Q: Which surface does this 86-residue minibinder cover? Its target is a PadR N-terminal domain-containing transcription regulator from an unclassified Candidatus Bathyarchaeota.

Target sequence: MSTESPSTMFRANLFRRIKGISPIQFLILLQLNEEPKYGYEILKTLREQFRGIWEPKTGTIYPALRRLEERGFVATEHRGDKDFYSLTDKGSLLLRGLLERLEQDICFADKYYSFVFRSLPASLKARLFIKWIERKVADRIPWPPLLHVLLDKVEDKDLKLRLLKVIRRILQDRLNFIEEEIRKIES

Starting binder: SWKEEQREVLKLIMKYYGVEDEKEKEKALKFQDEVFDKTEKLNDEESVKYVVNKFMEEFKEDSDHFGFLFFLLFYLIFVVLIKKLQ

Backbone model:
């Protein structure tokens, strides 16, 4: 007996009809969603984003682009010796559907990892959390994550300041909570 | 065993994502086993590099289950790193 809304049923049926794509093809679609690009720009951006983890090769990127073009998701414009790639309307529709599905998958992943974390012995949970925090402190990674990226991309000075003030308030609230919990143990 | 527990967890995840083809399921299970074997003697950084690079090569073809594949990548990184804390 189905309790799903018609909109949810329609989206589920749409995904069943769309042939999937590879993880590399998905990353390419995300790049082109920002703006049209040459192949070398896509490759360069991926190498920068995954520096130290994954170094895509031309032999990986260009076959993926070709398959996306063959399926009508990417249009290619020849500019001299190089090809300039952009999303088609079909590609944009596909990406929107994939992002909606990814949101559902993130919700599942959140529930799964929350369940696993709650189910761990308390001492292991504490050790895992302490190690995670110590790693962030040792690496001097800004918290919240990606703060440096947001600050670099936001050019409006007043918006930057508002963003920083909101984050400061959140961190102050979290600190107050932690200090209360410490006082409970030390008393 | 720990490996058998992780295989059962992956089977439940595949059921959630609707991965029903036996060849696709066996490919994912085999990939998981290889990742555990190959990362056993690697440090954290080397393990992440291995998993990401091997994953992108193994799953470079079109897939009807891209959501499962992205979950699988992060799941394996998570499990490998948790194992090393024990």
């Amino acid at each position: 007996m189905s309790t799903e809304s018609p909109s949810t049923m329609f989206r589920a049926n749409l995904f069943r009809r769309i042939k999937g794509i590879s993880p590399i093809q998905f990353l390419i679609l995300l790049q082109l969603n920002e703006e049209p690009k040459y192949g070398y720009e896509i490759l360069k951006t991926l190498r920068e984003q995954f520096r130290g983890i994954w170094e895509p090769k031309t032999g990986t990127i260009y076959p993926a682009l070709r398959r996306l073009e063959e399926r009508g998701f990417v249009a290619t414009e020849h500019r001299g010796d190089k090809d300039f790639y952009s999303l088609t309307d079909k590609g944009s529709l596909l990406l929107r559907g994939l992002l909606e599905r990814l949101e559902q998958d993130i919700c599942f992943a959140d529930k799964y990892y929350s369940f696993v974390f709650r189910s761990l012995p308390a001492s292991l949970k504490a050790r895992l959390f302490i190690k995670w925090i110590e790693r962030k402190v040792a690496d001097r990674i800004p918290w919240p994550p990606l703060l440096h990226v947001l600050l670099d991309k936001v050019e409006d000075k007043d918006l930057k300041l508002r963003l920083l003030k909101v984050i400061r308030r959140i961190l102050q609230d979290r600190l107050n909570f932690i200090e209360e919990e410490i006082r409970k143990i030390e008393s | 065993s720990w490996k058998e527990e992780q295989r059962e967890v992956l089977k439940l995840i595949m059921k959630y994502y609707g991965v029903e083809d036996e060849k696709e399921k066996e490919k994912a299970l085999k990939f998981q086993d290889e990742v555990f074997d190959k990362t056993e003697k690697l440090n954290d950084e080397e393990s992440v590099k291995y998993v990401v690079n091997k994953f992108m090569e193994e799953f470079k073809e079109d897939s009807d289950h891209f959501g499962f594949l992205f979950f699988l990548l992060f799941y394996l990184i998570f499990v490998v790193l948790i194992k090393k804390l024990q």

A: A largely hydrophobic one, including target P23, F26, I53, W54, F108, Y112, Y113 and L128. A binder loop also meets target G20, I21, R67 and R71. All structures and binding outcomes here come from computation, not measurement.

Q: Call the best design so far the parent sequence. The first trial changes the binder's Y to G at position 17 and E to W at position 61. Is that a better binder?

A: No, it is predicted to be poorer. Binder Y17 originally rests against target D105 and F108, while binder E61 grazes target S22. The variant cannot be placed reliably. Losing that ring may hurt, but the two changes are not separated.

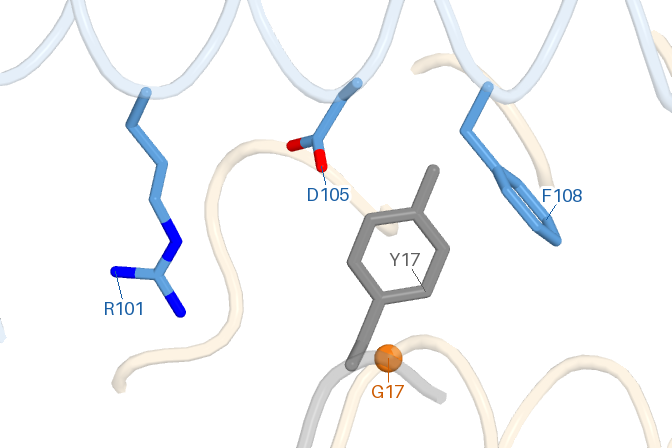
Y to G at position 17, with the old side chain gray, the new residue orange and target R101, D105 and F108 blue. Dashes in these pictures mark polar contacts in a single prediction; some don't hold up in repeat predictions, and the text doesn't count them.

Q: Is D to P at both positions 62 and 64 predicted to be better?

A: Yes, predicted better, and it becomes the parent sequence. Position 62 trades a hydrogen bond to target Q25 and salt bridges to R67 and R71 for packing against target I21. Position 64 loses its hydrogen bond to the target's G20 backbone. Proline restricts the backbone, so a stiffer loop may outweigh those losses.

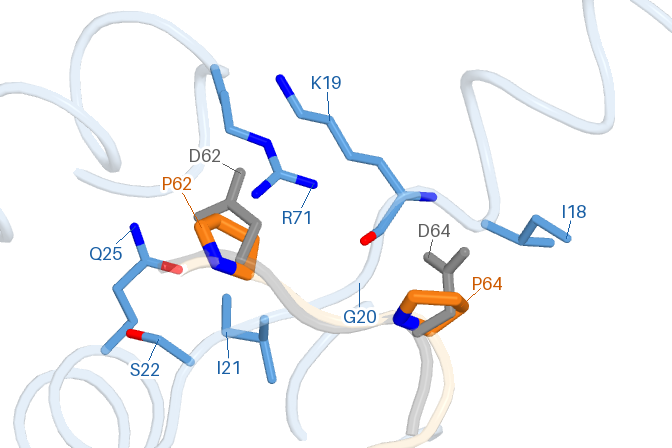
D to P at positions 62 and 64, near target G20, I21, Q25 and R71.

Q: What is expected from Y to I at position 17, P to T at position 62 and F to D at position 66?

A: Binding is likely much impaired. In the parent sequence, these positions cover target D105, F108, I21 and F26; the variant has no dependable placement. Putting aspartate against hydrophobic I21 and F26 is one plausible cost.

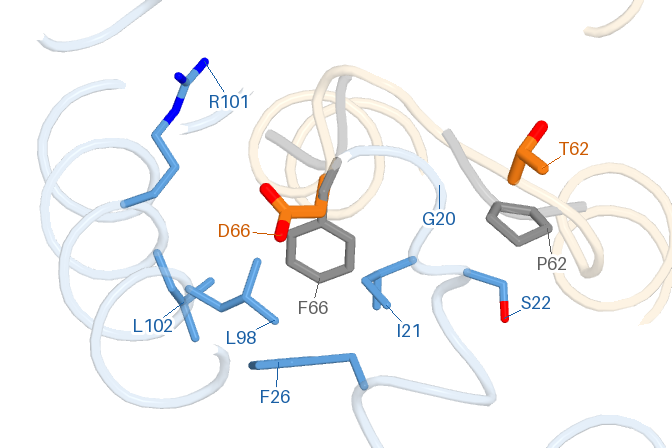
P to T at position 62 and F to D at position 66, near target I21 and F26.

Q: Do Y to H at position 16 and L to A at position 85 reduce binding?

A: No, predicted binding holds, and the parent sequence stays. Histidine keeps a ring against target F108. Alanine gives up leucine's packing with target L128 and K131, while its backbone hydrogen-bonds to target R127.

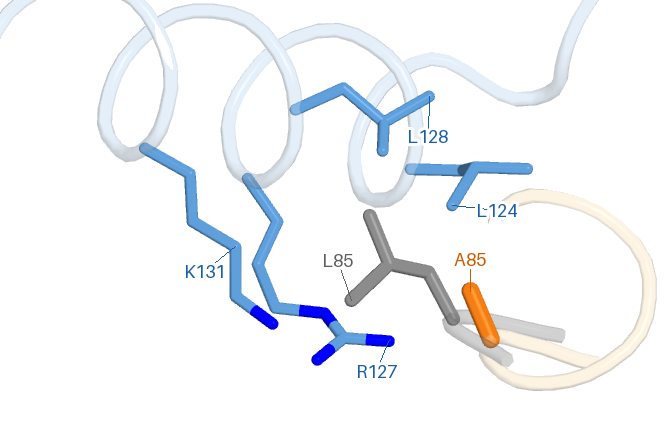
L to A at position 85, near target R127, L128 and K131.

Q: Is binding better or worse with M to V at position 56 and F to Y at position 78?

A: Worse; predicted binding drops. The shorter valine keeps target W54 but shifts from target P23 to I24, and binder N53 stops packing against W54. Tyrosine retains phenylalanine's contacts with target Y113 and V116. That hints at position 56, though the added hydroxyl could also matter.

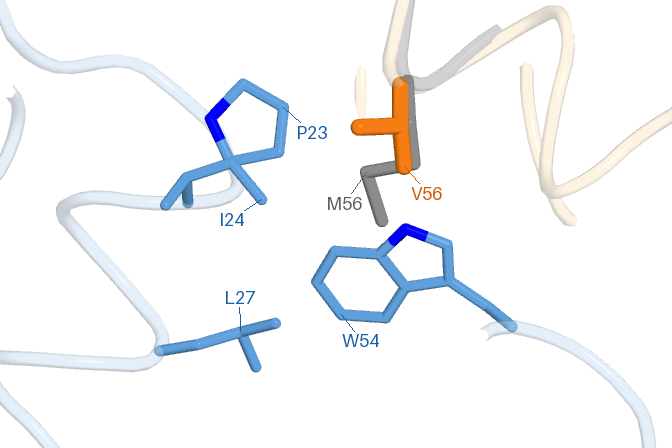
M to V at position 56, near target P23, I24 and W54.

Q: With F to E at position 59 and K to H at position 60, is binding tightened or loosened?

A: Loosened, by the look of the prediction. Both original residues only brush the target. Glutamate finds no lasting partner, while histidine leans on target P23. Binder E57 gains hydrogen bonds to target W54 and T60, but binder P62 and S63 lose their hold on target I21, which may matter more.

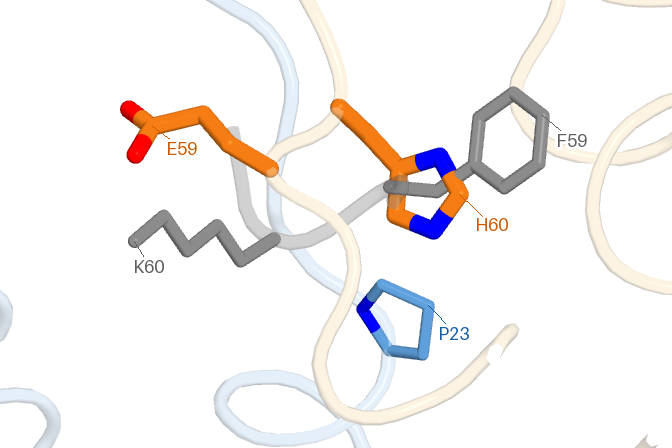
F to E at position 59 and K to H at position 60, near target P23, with the old binder overlaid on the new pose.

Q: Do K to S at position 60, F to L at position 66 and L to V at position 76 make a better binder?

A: Yes, far better in the prediction, and this becomes the parent sequence. Binder L66 keeps target F26 and meets P23 instead of I21. Binder F70 moves from target L102 onto P23 and F26 too, so the smaller leucine may let the helix settle more snugly. Position 60 still grazes target S22, and position 76 has no consistent contact either way.

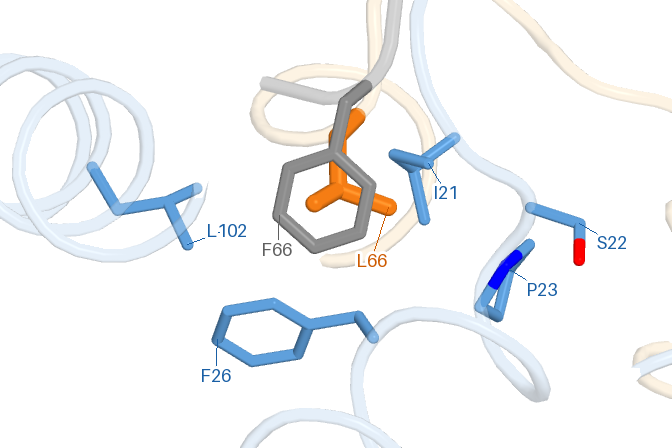
F to L at position 66, near target I21, P23, F26 and L102.

Q: Is the variant with P to I at position 62, L to V at position 66 and I to Y at position 82 predicted to be better?

A: No, predicted far worse. Isoleucine adds target G20 and R71 to its I21 contact, valine slips from target P23 to I21, and tyrosine exchanges target L128 for L120. Binder M56 also leaves P23, so uncovering that proline may contribute.

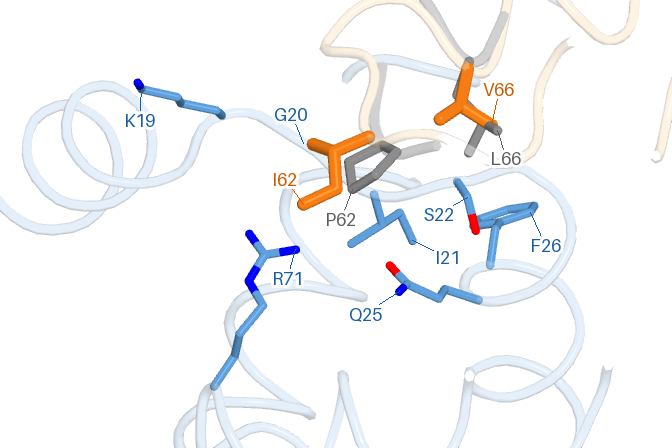
P to I at position 62 and L to V at position 66, near target I21, F26 and R71.

Q: What is the expected outcome of L to I at position 12, F to L at position 55 and P to D at position 64?

A: Likely severely impaired. Position 12 has no regular target contact before or after. Leucine scarcely reaches target P23, which binder F55 covers. Aspartate restores the hydrogen bond to target G20, possibly at the cost of loop rigidity.

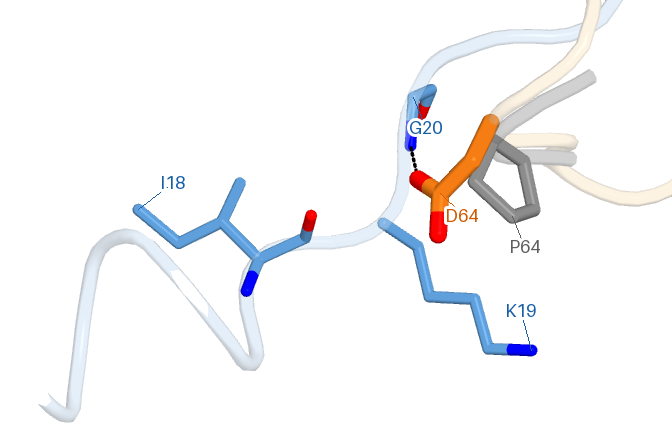
P to D at position 64, near target I18, K19 and G20.

Q: Does P to D at position 64 reduce binding when paired with V to L at position 76?

A: Yes, it reduces predicted binding. Aspartate again bonds to target G20, which proline only skims, and position 76 still lacks a stable partner. Binder M56 loses target P23. Either reversal could be responsible.

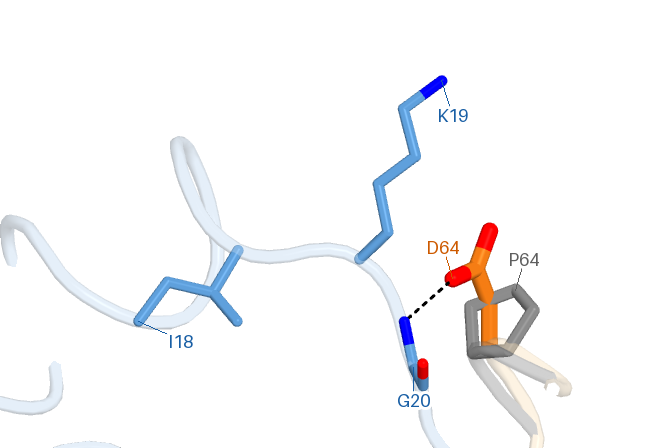
P to D at position 64, beside target I18, K19 and G20.

Q: Suppose I am considering Y to M at position 16 with P to Q at position 62. Better or worse?

A: Neither; it is predicted about the same, so the parent sequence stays. Methionine takes over tyrosine's packing against target F108. Glutamine keeps target I21 and adds a hydrogen bond to R71, without evident benefit.

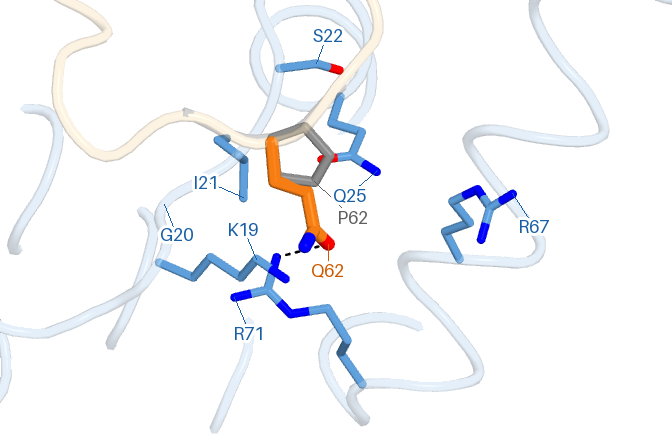
P to Q at position 62, near target I21 and R71.

Q: Do D to E at position 44 and S to K at position 60 tighten or loosen binding?

A: Seemingly neither, as modelled, and they are not kept. Glutamate loses aspartate's salt bridge to target K131, while position 60 goes from grazing target S22 to a backbone hydrogen bond with it. These effects may be small or may cancel.

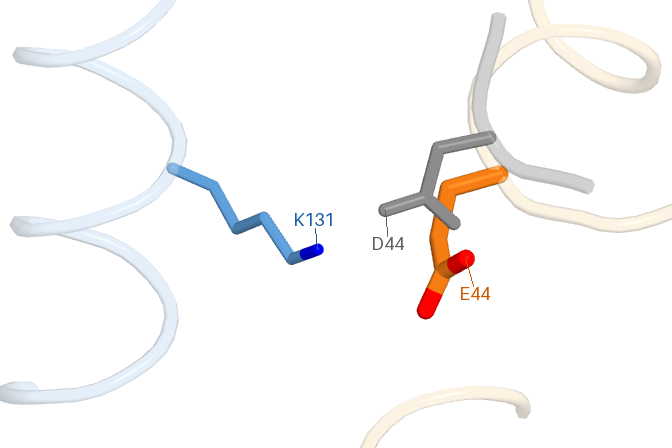
D to E at position 44, near target K131.

Q: Is the version with S to K at position 60 and P to D at position 62 a better binder?

A: No, it is predicted on par, leaving the parent sequence in place. Lysine, like serine, brushes target S22. Aspartate exchanges target I21 for its original polar partners, Q25, R67 and R71. This suggests that positions 60 and 62 are not the main sources of the earlier gains.

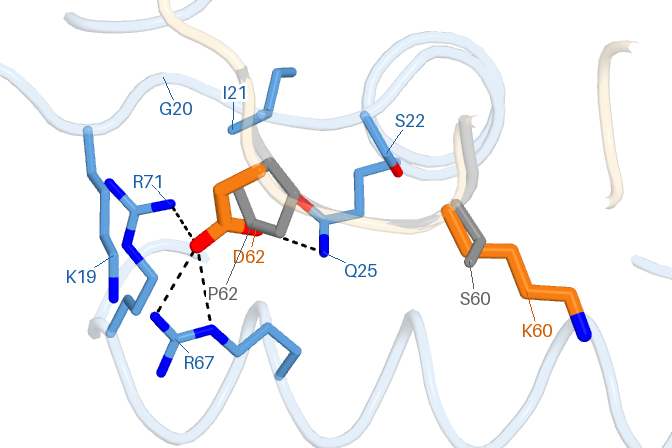
S to K at position 60 and P to D at position 62, near target S22, Q25, R67 and R71.

Q: Is F to R at position 55 with L to F at position 66 predicted to be better?

A: No, predicted far worse. Arginine retains little of the ring's contact with target P23. Phenylalanine keeps target F26 but leaves P23 for L98 and L102, and binder L69 loses P23 as well. New hydrogen bonds from binder E57 apparently cannot replace that hydrophobic cover.

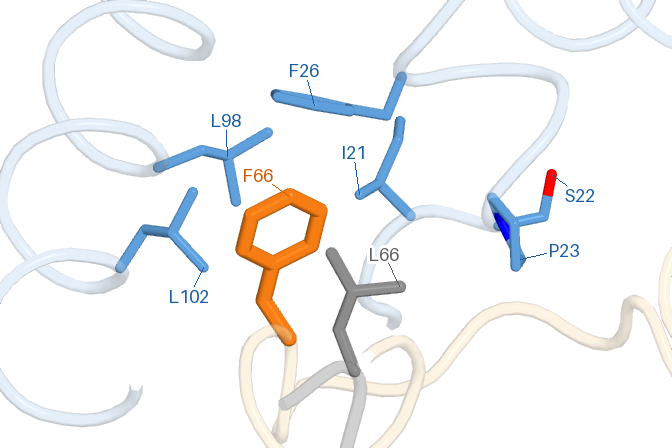
L to F at position 66, near target P23, F26, L98 and L102.

Q: What should I expect from Y to G at position 16 and L to G at position 66?

A: Likely greatly impaired binding. Without side chains, position 16 loses target F108, and position 66 loses target P23 and F26, as does binder F70. Glycine may also destabilize both helices.

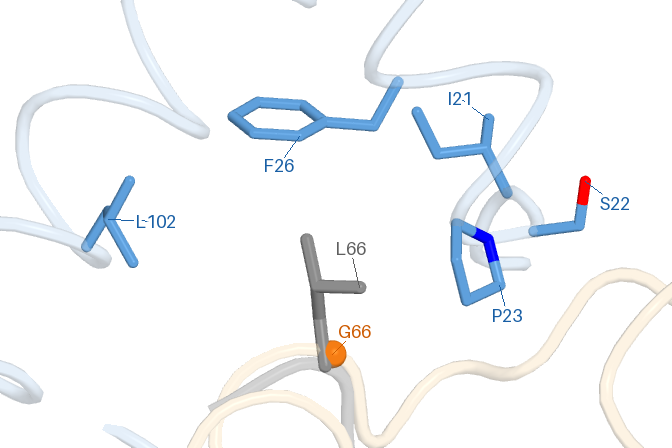
L to G at position 66, near target P23 and F26.

Q: Do V to Q at position 9 and Y to F at position 75 reduce binding?

A: No, they increase predicted binding, giving a new parent sequence. Glutamine hydrogen-bonds to target Y112, which valine hardly reaches. Binder F75 keeps the backbone hydrogen bond to target Y113 and now lies against Y112, as does binder I13. Together, the changes plausibly suit that tyrosine's mix of polar and hydrophobic character.

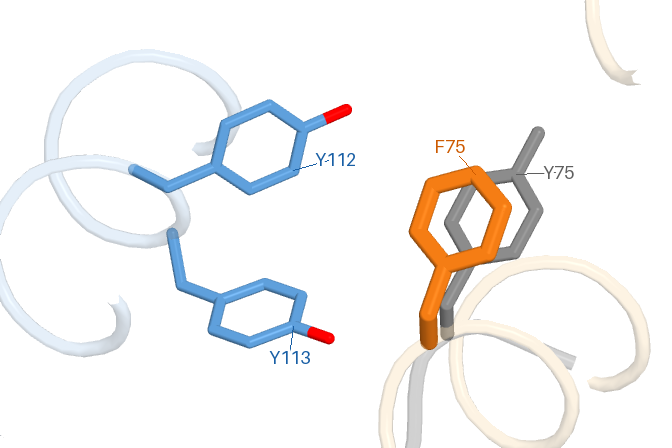
Y to F at position 75, near target Y112 and Y113.

Q: Is binding better or worse with Y to H at position 16, E to D at position 58 and P to K at position 64?

A: Neither; predicted binding is about the same, and the changes are dropped. Histidine keeps target F108, and neither acid at position 58 holds a contact. Lysine replaces proline's glancing contacts with packing against target K19 and a backbone hydrogen bond to R101, so proline seems replaceable here.

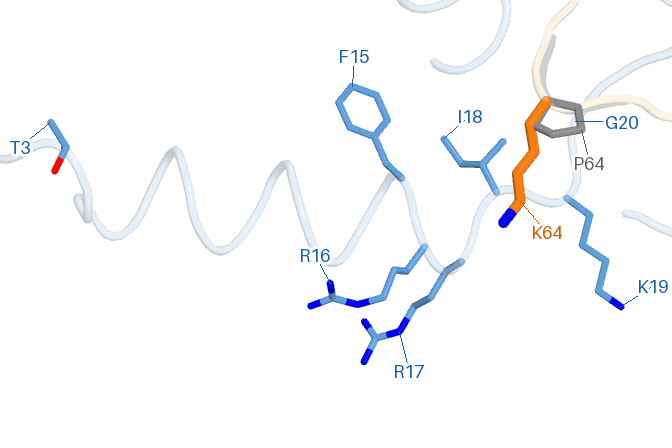
P to K at position 64, near target I18, K19 and G20.

Q: Which design is best overall?

A: The current parent sequence, predicted to bind far better than the start. Its new residues are Q9, S60, P62, P64, L66, F75 and V76.

Final binder: SWKEEQREQLKLIMKYYGVEDEKEKEKALKFQDEVFDKTEKLNDEESVKYVVNKFMEEFSEPSPHLGFLFFLLFFVIFVVLIKKLQ

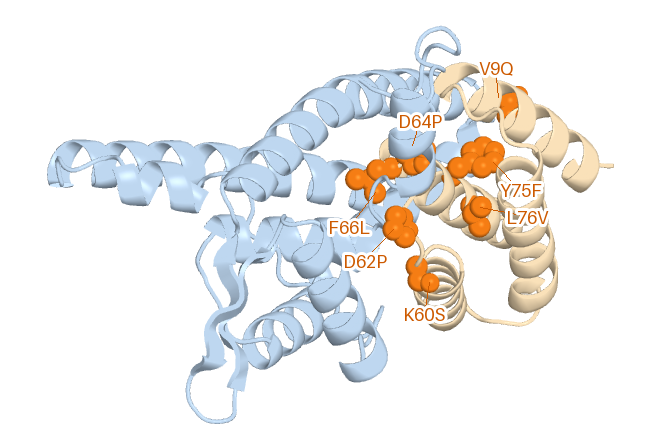
The final complex, with the target pale blue, the binder pale orange and changed side chains as orange spheres.

Q: What does this target want from a binder?

A: The predictions favor hydrophobic cover over target P23 and F26, supplied by binder F55, M56, L66, L69 and F70, with leucine the best-supported choice at position 66. They also favor surrounding target Y112 with a hydrogen-bonding glutamine at position 9 and nonpolar side chains at positions 13, 71 and 75. Binder Y16 and Y17 cover target F108, binder V52 and N53 meet target I53 and W54, and binder F78, I82 and L85 extend the hydrophobic face.

Position 16 tolerates histidine or methionine, and position 62 aspartate or glutamine, but extra polar contacts bring no dependable gain. The predictions disfavor designs with glycine in the contacting helices, charge at positions 55 or 66, or aspartate at position 64. Because every trial combines changes, these individual preferences remain inferences.